A minibinder for the dUTPase of Syntrophus aciditrophicus

Target sequence: MTGIRISVQTLPHFEGLSLPRYMSEHAAGMDICAAVADEVVILPGERALIPTGIAIALPEGFEAQIRPRSGLALKHGVTLVNAPGTIDADYRGEIGVLLINHGNDPFVVARGSRVAQMVIAPVCRVAWSESGSLETTTRGDGGFGHTDES

Starting binder sequence: MLERVYKKYDLDPKLQRVVKALFEWGIRIRRKHPGMTIEEIAQKVASYFKRAGLGKKYDEETYYQIFKTLLEND

The predicted pose of the binder on its target:
């Protein structure tokens, strides 16, 4: 088994749910399930913090990113307010999913439904090297569509 | 009026919360679309309720009557 080991703690309201898992061999993220006791209805334009019933201990040098599920975004206009939500390596609290409904209909969060995905990623820390000038590139200081259209 | 509806239709606590939330949605529709009748709004909300799988206990007509009653008495 290739990968990294991450300790996970389940909270009381997680009872009967499944831990996050990759839904295919090449998936970059794991689906995360809602650990709500009862259905939560998110009206158009509203947001809700959805409990997951889990907490994790990431190894040093890694983060967890909480990202929207494309199916929810496409079919329901549901995404995360703070996408991607960053979980630092020293965070031990419950993972929460901050959903927002940009759709025109209510969105129902059922217990055990898959509300987000979690991606584990390495983190690089910067050590600044202050410079009086930067090396020139083709892009230079031309952001936002500076690519050369041939 | 919510309590009267809860009792009349024997709604369990889970269904009560969903009915209350969708009733609020019906109020928002009325506010945004003053030309829609209560019947049109109640039908829209009841149809969504059934499509979303929220109310297996009753048929769509029953949820229509629930939401119509709630909206009429708001």
């Amino acid at each position: 088994m290739t990968g990294i080991r991450i300790s996970v703690q389940t909270l009381p309201h997680f009872e009967g749910l499944s831990l996050p898992r990759y839904m295919s061999e090449h998936a970059a993220g794991m689906d995360i399930c809602a650990a709500v006791a009862d259905e939560v209805v998110i009206l158009p334009g509203e947001r809700a913090l959805i409990p997951t019933g889990i907490a994790i201990a990431l190894p040093e040098g890694f983060e967890a990113q909480i990202r929207p599920r494309s199916g929810l975004a496409l079919k329901h206009g549901v995404t995360l307010v703070n996408a991607p939500g960053t979980i630092d390596a020293d965070y031990r609290g419950e993972i929460g999913v901050l959903l927002i409904n940009h759709g025109n209909d209510p969105f129902v969060v059922a217990r055990g439904s898959r509300v987000a995905q979690m991606v584990i990623a390495p983190v690089c820390r910067v050590a600044w090297s202050e410079s009086g000038s930067l090396e020139t590139t083709t892009r230079g200081d031309g952001g936002f569509g500076h690519t050369d259209e041939s | 009026m919510l309590e009267r509806v809860y009792k009349k239709y024997d709604l369990d606590p889970k269904l009560q919360r969903v009915v209350k939330a969708l009733f609020e949605w019906g109020i928002r529709i009325r506010r945004k679309h003053p030309g829609m009748t209560i019947e049109e709004i109640a039908q829209k909300v009841a149809s969504y309720f059934k499509r979303a799988g929220l109310g297996k206990k009753y048929d769509e007509e029953t949820y229509y009557q629930i939401f119509k009653t709630l909206l009429e008495n708001d």

The target was deoxyuridine 5'-triphosphate nucleotidohydrolase (dUTPase), and the binder was a helical protein of 74 residues. The site on the target comprised V41, E46, F107 and V108 in strands and D38, E39, L43, P44, N104, D105 and P106 in loops, a surface that mixed acidic and nonpolar side chains. All structures and binding effects described here, however plausible, were computed rather than measured.

In the starting model, helix 2 of the binder supplied most of the interface. Its K14 and R17 formed salt bridges with target D38, while A21, L22 and E24 rested against target V41, P106 and L43, respectively. Binder W25 lay across target L43, P44, D105 and P106, and binder R28 reached target L43, P44 and E46. Beyond that helix, binder Y48 met target D105 and P106, and binder L54 met target V108. Each step made one change to the working design, meaning the best variant up to that point.

Step 1. The binder bearing V18->N was predicted to engage the target far more tightly than the starting design. In helix 2, valine had only grazed target V41, whereas asparagine lay against target E39 and hydrogen-bonded to it. An amide can donate a hydrogen bond to a carboxylate, which probably suited this acidic edge. Other contacts shifted too: binder K14 and L54 gained packing against target E39 and V41, respectively, while binder R17 and L22 lost theirs against target D38 and P106. The variant became the working design.

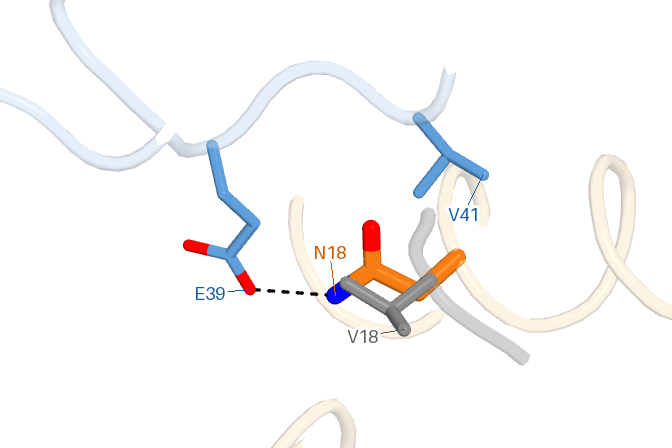
Binder V18->N beside target E39 and V41, with the old side chain in gray, the new one in orange and target residues in blue. Each close-up shows one of several predicted models, with close polar atoms joined by dashes; only those that persist from model to model count as bonds in the text.

Step 2. The computed verdict on W25->V was greatly reduced binding. From helix 2, tryptophan had covered target L43, P44 and P106; with valine, the binder could not be placed reliably on the target. A small branched side chain presumably could not span the nonpolar surface that the broad indole ring had occupied. W25 was retained.

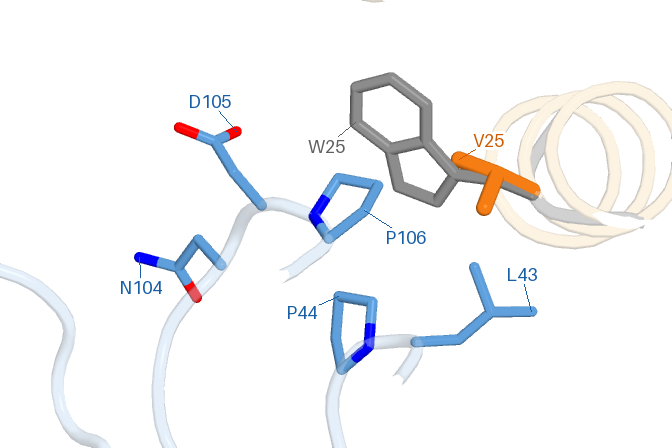
Binder W25->V, laid onto the working design's pose, with target L43, P44, D105 and P106.

Step 3. When W25->A was evaluated, the binder was predicted to bind far more weakly than the working design. Alanine left only a methyl group where the ring had met target L43, P44 and P106, and again no dependable binding arrangement emerged. Both replacements pointed to a need for a large side chain here, and tryptophan stayed.

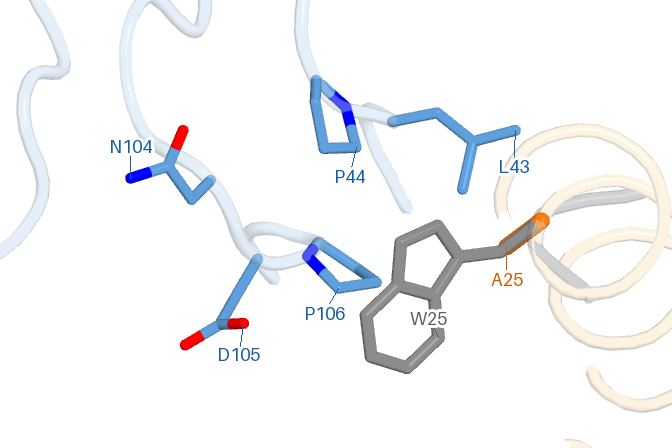
Binder W25->A, superimposed on the working design's pose, with target L43, P44, D105 and P106.

Step 4. Set against the working design, R17->Y came out worse in predicted binding. This helix 2 position exchanged its salt bridge with target D38 for packing against target V41 and a hydrogen bond to that residue's backbone. Binder L54 meanwhile lost its own contact with target V41. The new interactions apparently did not repay these losses, and the change was dropped.

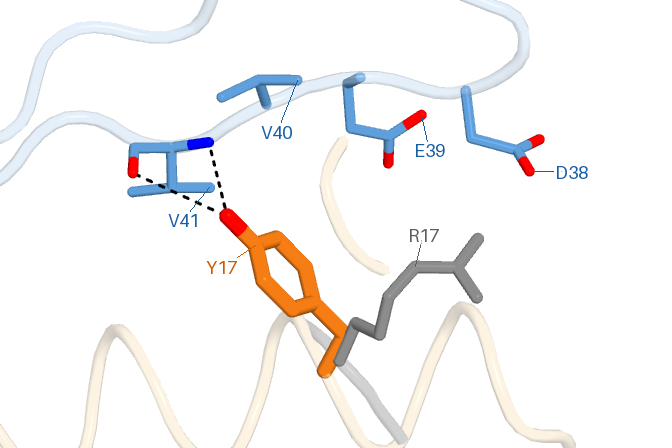
Binder R17->Y with target D38, E39, V40 and V41.

Step 5. Checked in silico, K14->R looked like an upgrade. In the working design, this helix 2 lysine had touched target D38 and E39 but formed a salt bridge only with the latter. Arginine packed against target D38 alone, yet formed salt bridges with both acids. Its broad guanidinium group was probably better shaped to serve neighboring carboxylates. R14 was carried forward alongside N18.

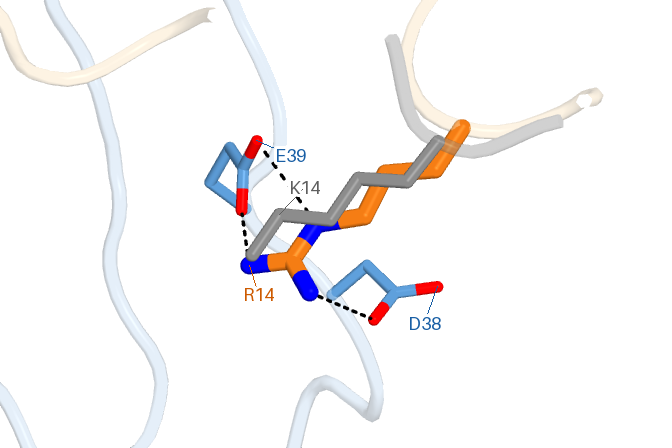
Binder K14->R with target D38 and E39.

Step 6. The R14->H change was judged detrimental to modelled binding. Histidine lay against target D38 and E39 and hydrogen-bonded to the latter, but the salt bridges disappeared, as did the packing of binder N18 against target E39. Histidine is mostly uncharged near neutral pH, which likely made it a poorer partner for these acids. Arginine was kept.

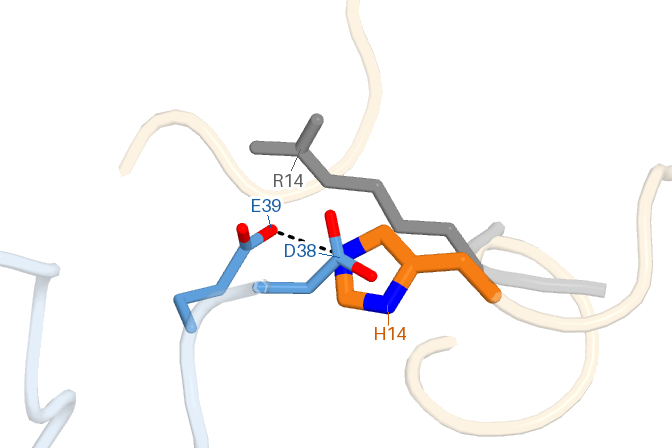
Binder R14->H beside target D38 and E39.

Step 7. The binder bearing R14->N was expected to engage the target less tightly than the working design. Asparagine kept contact with target D38 and hydrogen-bonded to target E39, but had no charge to pair with either. As with histidine, a neutral hydrogen bond seemed an inadequate substitute for the salt bridges, so R14 remained.

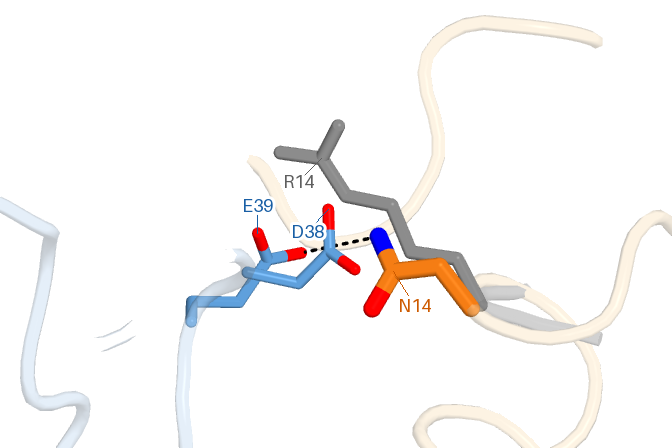
Binder R14->N near target D38 and E39.

Step 8. The predicted verdict on E24->D was essentially unchanged binding. In the working design, this helix 2 glutamate only brushed target L43, and the shorter aspartate did the same. With the charge preserved and so little contact at stake, length appeared to matter little. The working design kept E24.

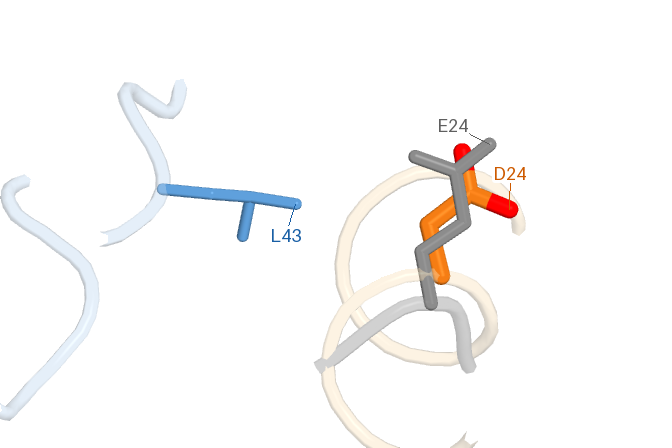
Binder E24->D with target L43.

Step 9. On evaluation, the A52->G binder was predicted to bind more weakly than the working design. Both residues made only glancing contact with target V108, so the contacts did not explain the loss. One possibility was that flexible glycine destabilized helix 3, which held both this position and binder Y48. Alanine was retained.

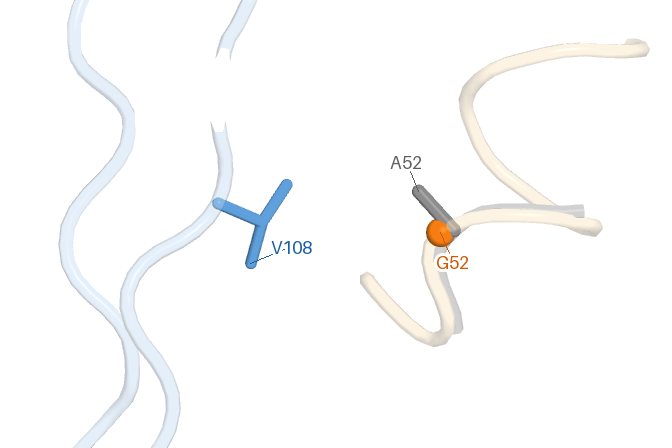
Binder A52->G with target V108.

Step 10. Compared with the working design, E24->M came out roughly equivalent in computed binding. Methionine offered a nonpolar side chain to target L43 but, like glutamate, merely skimmed it. The position seemed too peripheral for the loss of charge to count, and the change was not adopted.

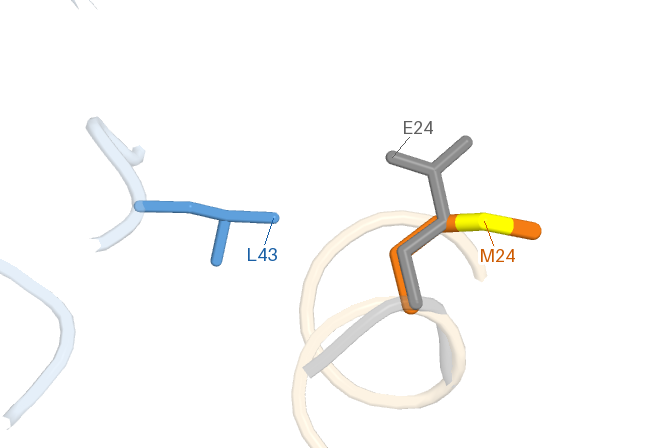
Binder E24->M beside target L43.

Step 11. In the modelling, R17->E looked like a severe downgrade. Arginine had formed a salt bridge with target D38, whereas glutamate found no lasting contact with the target. The reversal also put a negative charge near an acidic loop, and repulsion may explain why it cost more than tyrosine had. R17 stayed.

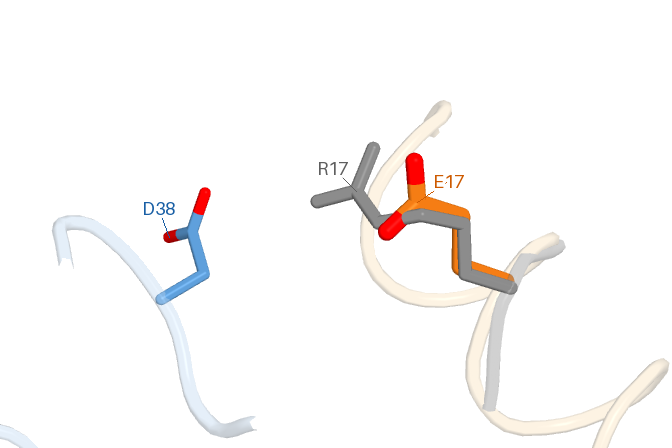
Binder R17->E with target D38.

Step 12. The Y48->I change was rated highly detrimental to predicted binding. From helix 3, tyrosine had rested against target P106 and hydrogen-bonded to its backbone. With isoleucine, no trustworthy model of the complex was obtained. Isoleucine lacks both the aromatic ring and the hydroxyl, so either loss, or both, could have been responsible. Y48 was kept.

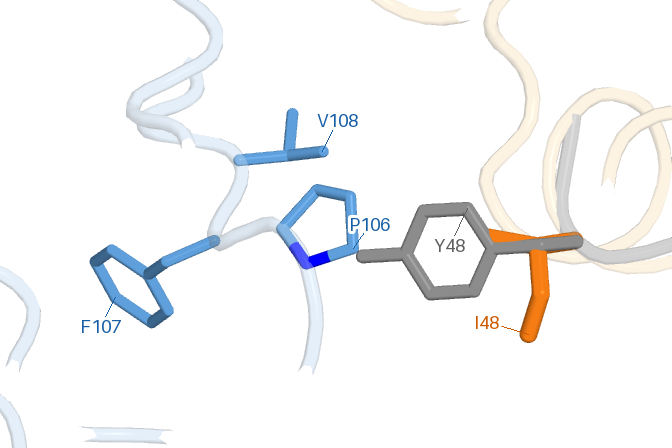
Binder Y48->I, laid onto the working design's pose, with target P106, F107 and V108.

Step 13. The binder bearing R28->N was predicted to engage the target about as tightly as the working design. This helix 2 arginine had lain against target L43 and E46, formed a salt bridge with the latter and hydrogen-bonded to the backbone of target P44. Asparagine only grazed target L43. Arginine's contacts thus seemed to bring little net benefit, but with nothing gained, the change was set aside.

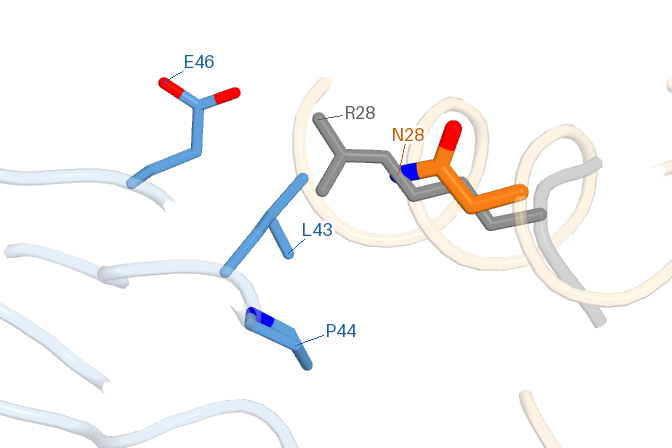
Binder R28->N with target L43, P44 and E46.

Step 14. The computed verdict on R28->Q was improved binding. Glutamine gave up arginine's contacts with target L43 and E46 but kept the hydrogen bond to the backbone of target P44, which the shorter asparagine had lacked. It may have preserved that bond while avoiding the cost of ordering and desolvating a long charged side chain, although the contacts alone did not establish this. Q28 joined R14 and N18 in the working design.

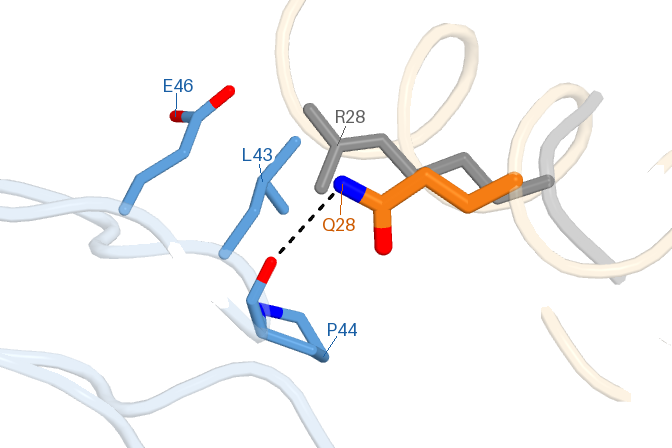
Binder R28->Q beside target L43, P44 and E46.

Step 15. Evaluation of L54->M predicted weaker binding than that of the working design. From a binder loop, leucine had nestled against target V41 and V108, which methionine scarcely touched. Binder R14 also lost its packing and salt bridge with target D38, while binder R17 gained packing there. Branched leucine probably fitted the valines better and may have helped to seat the binder. It was retained.

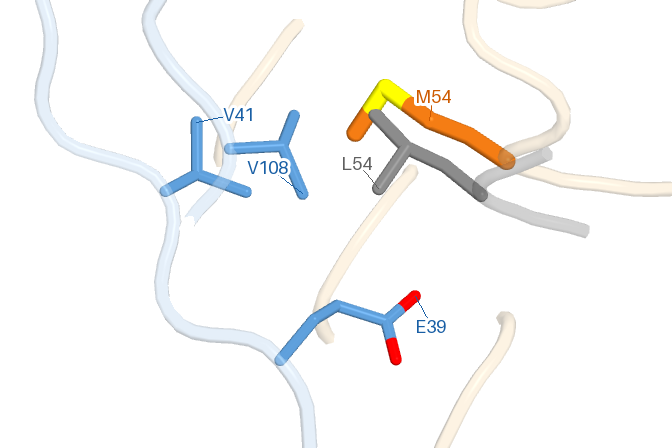
Binder L54->M with target E39, V41 and V108.

Step 16. Relative to the working design, Y64->F was computed to be about equivalent. Neither residue at this helix 4 position made persistent contact with the target, so removing the hydroxyl presumably took nothing from the interface. Y64 remained.

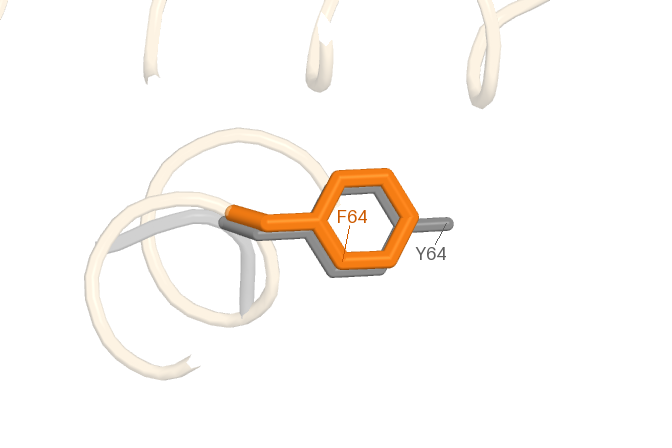
Binder Y64->F, with no target residue close enough to be drawn.

Step 17. Checked in silico, Q16->R looked like neither a gain nor a loss. Although the position lay in helix 2, neither glutamine nor arginine engaged the target steadily. Binder W25 lost contact with target D105 at no evident cost. Added positive charge apparently did little without an acidic partner, and Q16 was kept.

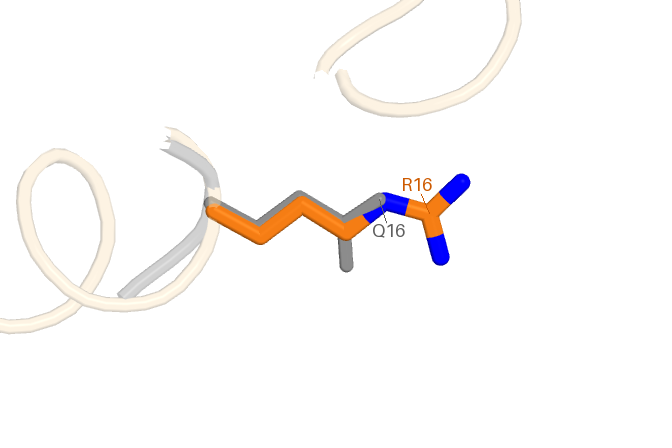
Binder Q16->R, with no target residue near enough to appear.

The best design overall was the one from step 14, which combined K14->R, V18->N and R28->Q. It was predicted to bind far better than the starting design, and its interface was modelled with confidence.

Final binder sequence: MLERVYKKYDLDPRLQRNVKALFEWGIQIRRKHPGMTIEEIAQKVASYFKRAGLGKKYDEETYYQIFKTLLEND

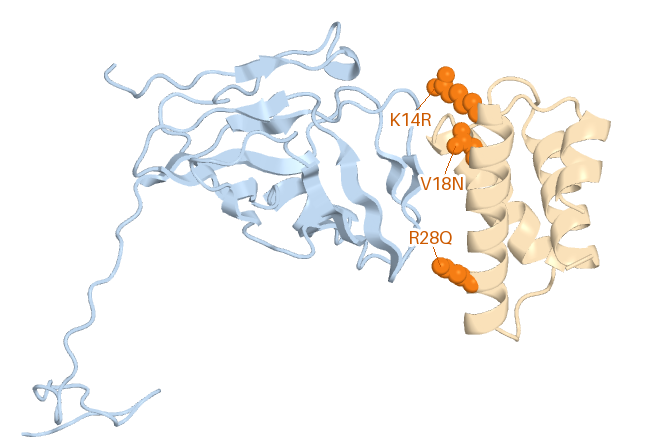
The whole final complex, with the target in pale blue, the binder in pale orange and the side chains changed by K14->R, V18->N and R28->Q as orange spheres.

At the target's acidic D38 and E39, the predictions favored arginines at binder positions 14 and 17 and a hydrogen-bonding asparagine at 18. Over the nonpolar surface of target L43, P44 and P106, they favored the binder's aromatic W25 and Y48, with glutamine at 28 reaching the backbone of target P44. Leucine at binder position 54 suited target V41 and V108. Binder A21 also lay against target V41 but was never varied.

The predictions weighed most heavily against replacing binder W25 or Y48 with smaller aliphatic residues and against placing an acid at 17. They also disfavored neutral replacements at binder positions 14 and 17, glycine at 52 and methionine at 54. Binder positions 16, 24 and 64, which had little or no contact with the target, tolerated the changes tried but offered no predicted gain.